An arginine sits on a helix at the heart of this site, offering a binder both a positive charge to pair with and a long hydrocarbon stem to lean against. It belongs to our target, a DnaA N-terminal domain-containing protein from Clostridiaceae.

The target sequence: MNAQLKEMWEKTLNILKGELSEVSFNTWIKSAEPMAMDDKTVRFGVPNDFTREILESRYKDLIMNGIKLITSKKYNIEFYILSDDQAEEEVVKESIEINKRGSVIPNDE

The starting binder, an antibody Fv: VH: EVQLVESGGGLVQPGGSLRLSCAASEFTSKPGISSWVRQAPGKGLEWVSVILLRGRTLYADSVKGRFTISRDNSKNTLYLQMNSLRAEDTGVYYCAREQSISSEYWGQGTLVTVSS VL: DIQMTQSPSSLSASVGDRVTITCQASQDIIHLLNWYQQKPGKAPKLLIFDVNRLQTGVPSRFSASGSGTDFTFTISSLQPEDIATYYCHQFSENSSTFGQGTRLEIK

Predicted complex (target, then binder):
């Protein structure tokens, strides 16, 4: 699962690298860490609120379309601010709260 | 196609107040970064204020404490409350909305004149 | 605040000339730099976004480049309809700033 998410994201990054200036790609797109994915949504961790604002306002559709090219499926894109000690667990909890599609960390218990 | 229309400009005395509105012609489900930009007669563009997607606001130093940007997403409308107006606030006020990195809309402007 | 300094403030050139306008930031900017065209009595028009990307419908004679603090806007062969004032604009974490503008006229 995480390996599939990582592979999908690496392929998407290669597409996006050709769509943006090097500065924008390295500053904004590379700052997004894929954390979780269900059948409707891909969730990214980001380092701070300003980065989240820029990704949501300027790059969300670009990322969604890049993922659609790789997966043949349109996903909602969500961004979450990470902290060192809570980042992985907060994203997982948010993914678990994505209803009927269930568990995100089977080994956590 | 999105069209932005500013209103609320006019003649006002120093120390007075005005409220500018910027209405979009079409409803969008995801409002973008929204800005007010002004231009004094014969002068260049000056950024006034921005409201970010999640509601964080920024202001030019020349207007901080006097101007307040806000929006009403249910009416697809951006506002600028201008208090304690000064002669140097005179100019054409444009609203601008960014939907994405490459998608940006501008209104045609509304004139604000601050004069005795 | 990040200051954006444009050069020159005004410029007169002939049809067919190559025109270059520069914009210098007072500190490194990690965010987008855009270029705008404004004709008298009109709202600004976005020409170039993300430093060097042309907006849809913008002629290929327009181009731009730059990084760090130094940015350049070029018209490769000036046309009569390019008479306007041109602005650079930056947006960063706590700052949004226009350059002072460059007024372009035809000789």
């Amino acid at each position: 699962m995480n390996a599939q998410l990582k592979e999908m994201w690496e392929k998407t990054l290669n597409i996006l690298k050709g769509e943006l200036s090097e500065v924008s790609f390295n500053t904004w797109i590379k700052s997004a860490e894929p954390m979780a994915m269900d059948d409707k949504t891909v969730r990214f961790g980001v380092p701070n609120d300003f980065t989240r604002e820029i990704l949501e306002s300027r790059y969300k559709d670009l990322i969604m379309n890049g993922i659609k090219l790789i997966t043949s499926k349109k996903y909602n894109i969500e961004f979450y601010i990470l902290s060192d000690d809570q980042a992985e667990e907060e994203v997982v909890k948010e993914s678990i709260e994505i209803n009927k599609r269930g568990s995100v960390i089977p080994n956590d218990e | 196609e999105v069209q932005l229309v500013e209103s609320g400009g006019g003649l006002v005395q120093p120390g007075g107040s005005l409220r500018l509105s910027c209405a979009a012609s079409e409803f969008t489900s995801k409002p973008g970064i929204s800005s007010w930009v002004r231009q004094a007669p014969g002068k260049g563009l000056e950024w006034v204020s921005v409201i970010l997607l999640r509601g964080r606001t920024l202001y030019a130093d020349s207007v901080k404490g006097r101007f307040t940007i806000s929006r009403d997403n249910s009416k697809n409308t951006l506002y600028l409350q201008m208090n304690s107006l000064r002669a140097e606030d005179t100019g054409v006020y444009y609203c601008a909305r960014e939907q994405s990195i490459s998608s940006e809309y501008w209104g045609q402007g509304t004139l604000v004149t601050v004069s005795s | 605040d990040i200051q954006m300094t444009q050069s020159p403030s005004s410029l007169s050139a002939s049809v067919g000339d190559r025109v270059t306008i520069t914009c210098q930031a007072s500190q490194d900017i990690i965010h987008l730099l855009n270029w705008y065209q404004q004709k008298p009595g009109k709202a600004p028009k976005l020409l170039i976004f993300d430093v060097n990307r042309l907006q849809t419908g913008v002629p290929s004679r327009f181009s731009a480049s730059g990084s760090g603090t130094d940015f350049t806007f070029t018209i490769s062969s000036l046309q009569p309809e390019d008479i306007a004032t041109y602005y650079c604009h930056q947006f960063s974490e706590n700052s949004s700033t226009f350059g002072q503008g460059t007024r372009l006229e035809i000789k």

Numbering runs sequentially along each chain; binder residues are marked VH or VL, and unmarked residues are the target's. All structures and binding outcomes here are computational estimates, and none has been measured.

That arginine, Arg58, initially forms a salt bridge with VH Glu98. To one side, CDR-H2 meets Glu53 and Glu56 while CDR-L3 covers Phe50; to the other, CDR-L2 hydrogen-bonds to Ser21 and Ser24. We compare each mutant with the parent sequence, meaning the best design so far.

If we introduce VH L52R+L53K with VL E93G, what we see is looser predicted binding. In the parent sequence, the two VH leucines rest against Glu53 and Glu56, and VL Glu93 against Phe50. Positive charges might seem to suit those target glutamates, but the mutant cannot be placed reliably, so its contacts offer no explanation.

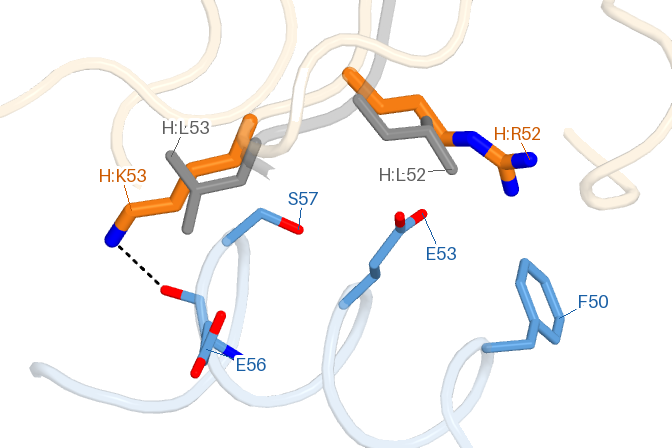
VH L52R+L53K near Glu53 and Glu56, with old side chains in gray, new ones in orange and target residues in blue. These views use one predicted model apiece and draw its polar contacts as dashes; the text follows the consensus of the predictions, so the two can differ.

Here VH S100N with VL L32I+D50R+S92M lowers predicted binding sharply. No dependable pose emerges. VL Asp50 normally hydrogen-bonds to Ser21 and Ser24, and a long, positive arginine is plausibly a poor substitute for that short acceptor, though the other edits may contribute.

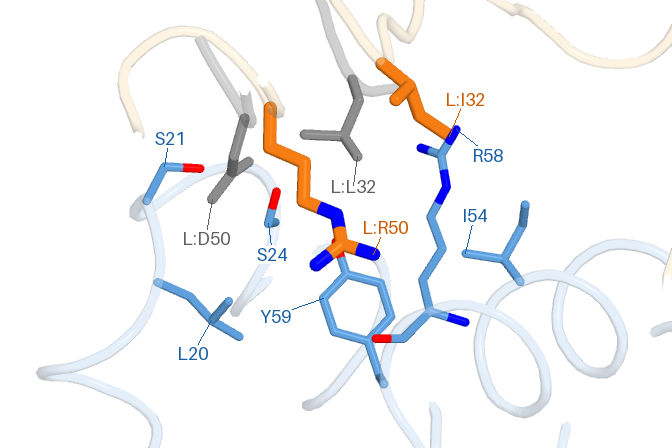
VL L32I+D50R, laid onto the parent pose, near Ser21, Ser24 and Arg58.

Probably, VH L52I+L53N with VL L32F leaves the modelled binder holding the target about as tightly. VL Phe32 reaches beyond Arg58 to Trp28, Ile54 and Tyr59, VH Ile52 stays on Glu53, and VH Asn53 hydrogen-bonds to Glu56. However, CDR-H2 loses backbone hydrogen bonds to Glu53, and VL Phe91 leaves Ile54. Gains and losses appear to cancel, and the parent sequence stays.

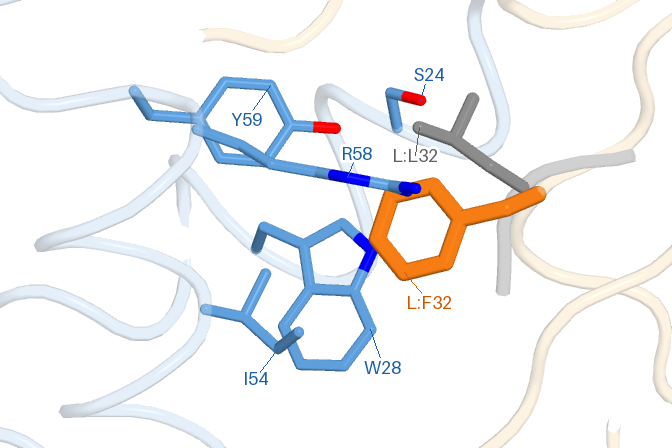
VL L32F among Trp28, Ile54, Arg58 and Tyr59.

If we introduce VH E98V+I101Y with VL V51I+E93S, the prediction is tighter binding. In CDR-H3, VH Ile101 lies against Arg58 and Tyr59, whereas the tyrosine replacing it spans Leu20, Tyr59 and Leu62 and bonds to Arg58 backbone to backbone. VH Val98 still touches Arg58, without the salt bridge. VL Ile51 picks up Val23, and VL Ser93 remains on Phe50. Broader hydrophobic contact may outweigh the lost charge pair. All four edits enter the parent sequence.

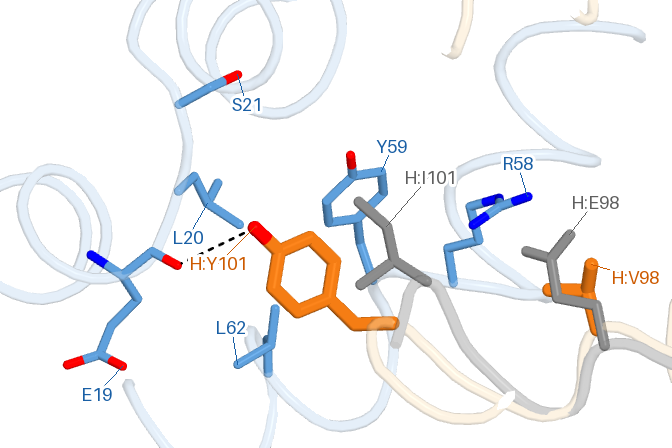
VH E98V+I101Y near Leu20, Arg58, Tyr59 and Leu62, with the old binder laid onto the new pose.

Here VH I33F+R54S with VL N52G greatly lowers computed binding. The mutant's placement is uncertain, so we can only consider what is removed. VH Ile33 rests on Ser57, VL Asn52 grazes Ser21, and VH Arg54 forms a salt bridge with Glu56. Serine cannot supply that bridge, which makes it one suspect.

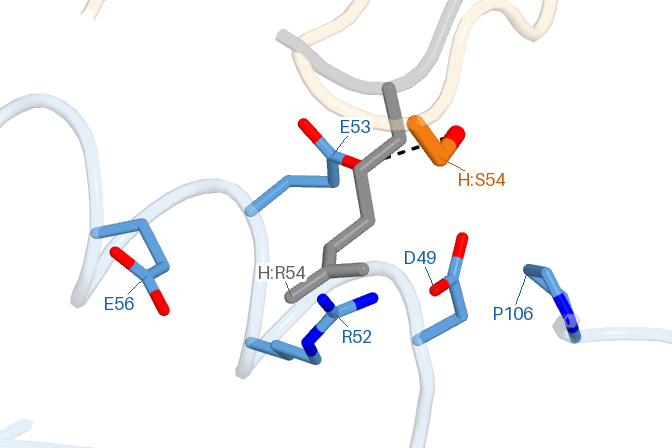
VH R54S beside Arg52, Glu53 and Glu56.

VH R54S+Q99D+Y101I with VL S93E is expected to leave the binder attached far less tightly. The pose shifts, VH Ser54 hydrogen-bonds to Glu53 but has no bridge to Glu56, and VH Ile101 falls short of Leu20 and Leu62. VH Asp99 and VL Glu93 touch what their predecessors do, so the other two edits seem the likelier causes.

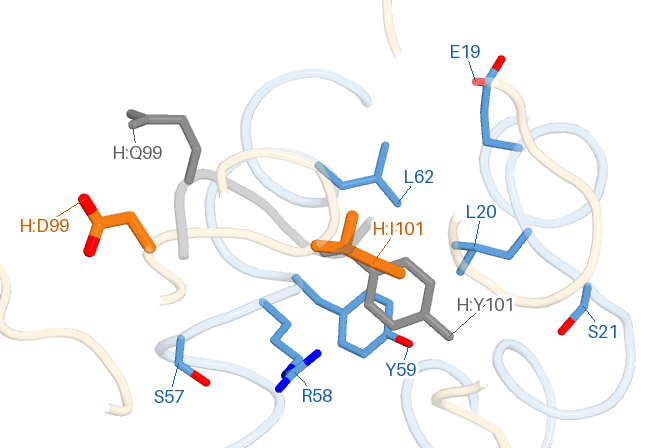
VH Q99D+Y101I near Leu20, Ser57, Tyr59 and Leu62.

If we introduce VH L52F+L53I with VL R53E, we see tighter modelled binding. VL Arg53 contacts Leu20; in a shifted pose, the glutamate replacing it also hydrogen-bonds to Ser24 and to the side chain and backbone of Ser21. A carboxylate suits such hydroxyl and amide donors. Meanwhile VH Phe52 adds contact with Phe50, and VH Ile53 settles against Glu53. The credit cannot be divided, and all three edits carry forward.

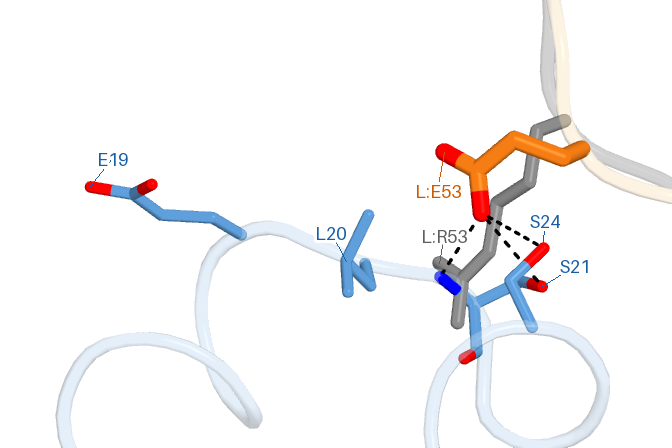
VL R53E near Leu20, Ser21 and Ser24, with the old binder laid onto the new pose.

Here VH Q99R+Y101E+E104D with VL E53T lowers predicted binding. VH Glu101 keeps the backbone bond to Arg58 but gives up Leu20, Tyr59 and Leu62, a hydrophobic patch presumably ill suited to a charge. VL Thr53 still bonds to the serine side chains but loses the Ser21 backbone. VH Asp104 preserves a salt bridge to Arg58, and VH Arg99 only skims Ser57.

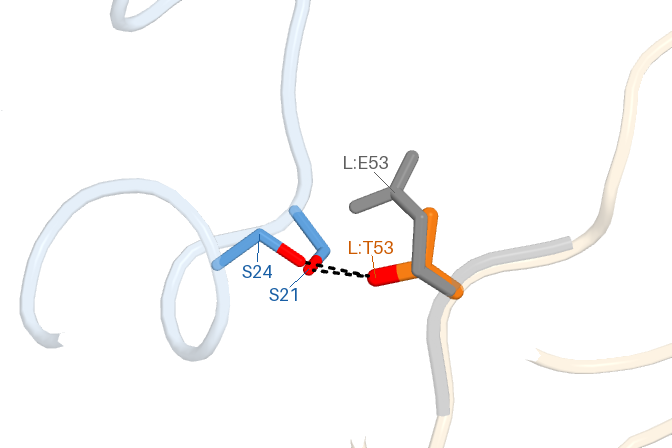
VL E53T beside Ser21 and Ser24, with the old binder laid onto the new pose.

Probably, VH I53T with VL D50F+E53T+F91H leaves the modelled binder holding on far less tightly. There is no trustworthy pose to inspect. In the parent sequence, VL Asp50 now hydrogen-bonds to Ser24, Trp28 and Tyr59, which a phenylalanine side chain cannot do. Making VL Phe91 more polar beside Phe50 and Ile54 may add to the cost.

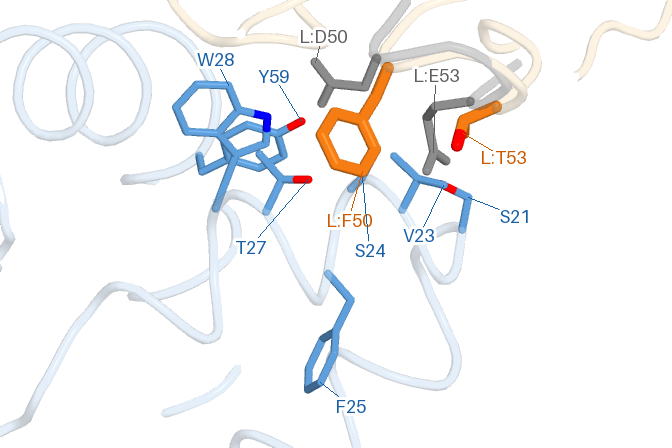
VL D50F+E53T, laid onto the parent pose, near Ser21, Ser24, Trp28 and Tyr59.

If we introduce VH I33F with VL F49H+N52D+E53G, we expect looser binding. VL Gly53 forfeits the hydrogen bonds to Ser21 and Ser24, and VL His49, in the framework, loses the phenylalanine's contact with Arg58. VH Phe33 trades Glu53 for Ile54 and VL Asp52 adds Val23, apparently too little to compensate.

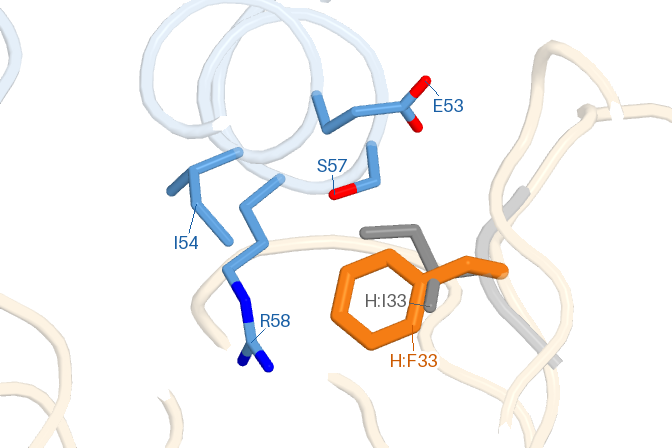
VH I33F near Glu53, Ile54 and Ser57.

Here VH F52L+I53T with VL L32V+F91Y lowers computed binding steeply. VH Leu52 no longer reaches Phe50, and VH Thr53 exchanges close contact along Glu53, Glu56 and Ser57 for a hydrogen bond to Glu53. VH Lys30 also loses its salt bridge to Asp61. Since VL Val32 and VL Tyr91 retain their predecessors' contacts, the CDR-H2 edits look more responsible.

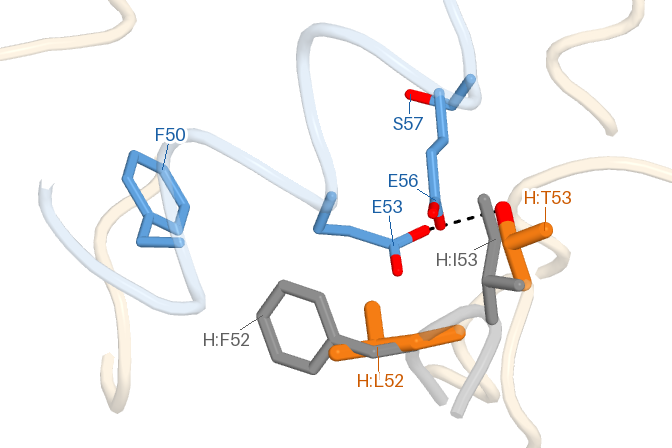
VH F52L+I53T beside Phe50, Glu53, Glu56 and Ser57.

VH R54T+S100I with VL F49M+S93R is predicted to leave the binder gripping much less tightly. The edits remove the VH arginine that pairs with Glu56 and the VL ring that lies on Arg58. Without a credible pose the cause stays open, although replacing VH Arg54 again accompanies a large drop.

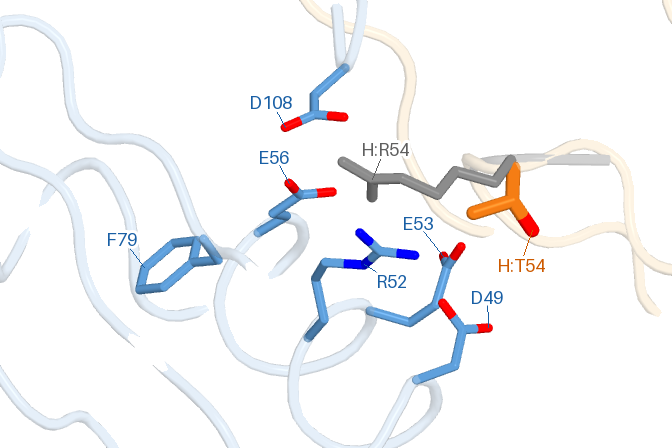
VH R54T, laid onto the parent pose, near Arg52, Glu53 and Glu56.

If we introduce VH I53L+V98A with VL L32E+F91S, what we see is far looser predicted binding. VH Leu53 keeps the same partners, but VH Ala98 falls away from Arg58, and VL Ser91 loses Ile54 and scarcely reaches Phe50. VL Glu32 also leaves Ile54. It and VL Asp50 form salt bridges with Arg58, while VH Glu104 loses its own. New charge pairs seem a poor exchange for hydrophobic cover here.

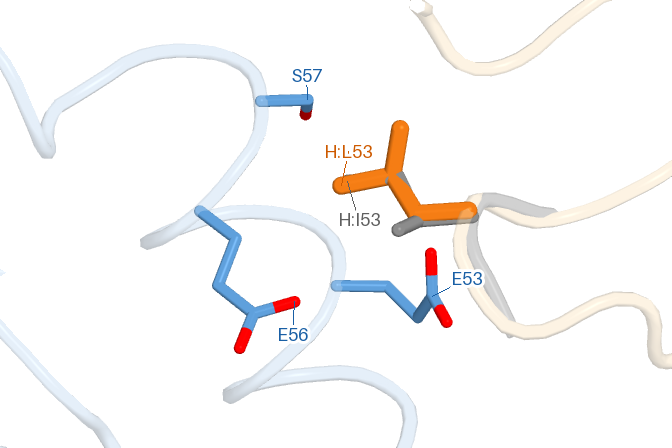
VH I53L beside Glu53, Glu56 and Ser57.

Here VL I30E+L32V+N52D raises predicted binding. VL Ile30 has no steady partner, whereas VL Glu30 lies against Phe50. VL Val32 adds Phe50 while keeping Trp28 and Ile54, and VL Asp52 maintains the hydrogen bond to Ser21. Fuller enclosure of Phe50 may explain the gain, even as VL Asp50 loses its bonds to Ser24 and Trp28. This mutant becomes the parent sequence.

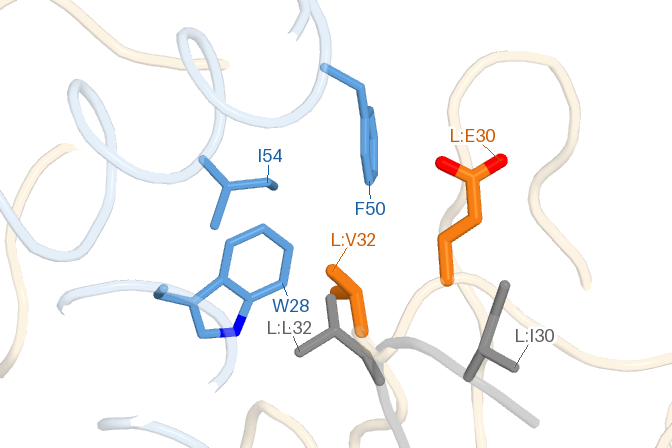
VL I30E+L32V around Trp28, Phe50 and Ile54.

Probably, VH F52E with VL E30F+D52N+S92T leaves the modelled binder bound far less tightly. VH Glu52 gives up Phe50 and brings a negative charge close to Asp49 and Glu53, where repulsion is likely. VL Phe30 also leaves Phe50 and merely brushes Trp28. The other two edits leave their contacts unchanged.

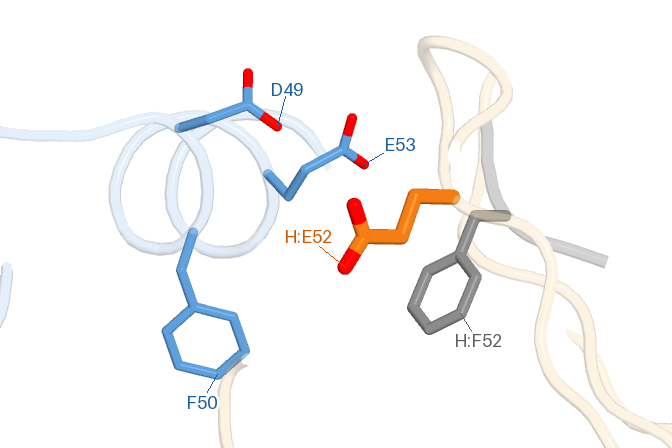
VH F52E near Asp49, Phe50 and Glu53.

The best design overall combines VH L52F+L53I+E98V+I101Y with VL I30E+L32V+V51I+N52D+R53E+E93S. It is predicted to bind far better than the starting antibody, with a confidently modelled interface.

Its sequence: VH: EVQLVESGGGLVQPGGSLRLSCAASEFTSKPGISSWVRQAPGKGLEWVSVIFIRGRTLYADSVKGRFTISRDNSKNTLYLQMNSLRAEDTGVYYCARVQSYSSEYWGQGTLVTVSS VL: DIQMTQSPSSLSASVGDRVTITCQASQDIEHVLNWYQQKPGKAPKLLIFDIDELQTGVPSRFSASGSGTDFTFTISSLQPEDIATYYCHQFSSNSSTFGQGTRLEIK

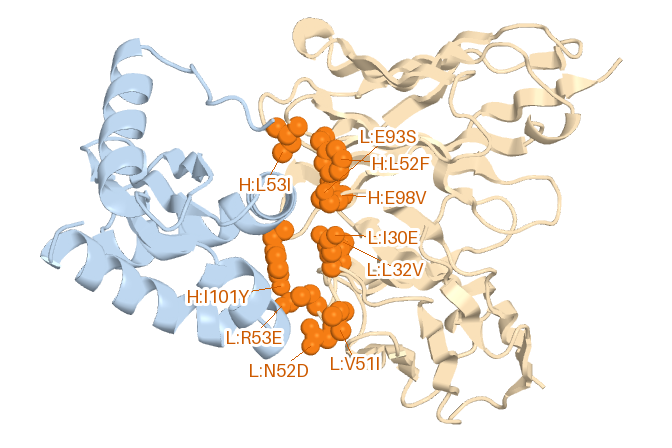
The final complex, with the target in pale blue, the binder in pale orange and side chains that differ from the start as orange spheres.

For this target, the predictions favor covering two hydrophobic patches. Leu20, Tyr59 and Leu62 suit a large aromatic, VH Tyr101. Trp28, Phe50 and Ile54 suit a compact VL Val32, with the rings of VH Phe52 and VL Phe91 joining VL Glu30 around Phe50. Along the helix, they favor nonpolar VH Ile53 and VH Val98, with Arg58 also held by VL Phe49 and paired with VH Glu104.

Around this core, the predictions favor acidic hydrogen-bond acceptors at VL positions 50, 52 and 53, facing Tyr59, Ser21 and Ser24, and basic VH Arg54 and VH Lys30 opposite Glu56 and Asp61. They argue against charge at VH positions 52 and 101, replacing VH Arg54, putting bulk in place of VL Asp50, and shrinking the hydrophobic contacts at VH position 98 and VL position 91. Because every mutant combines several edits, each single-position preference remains an inference.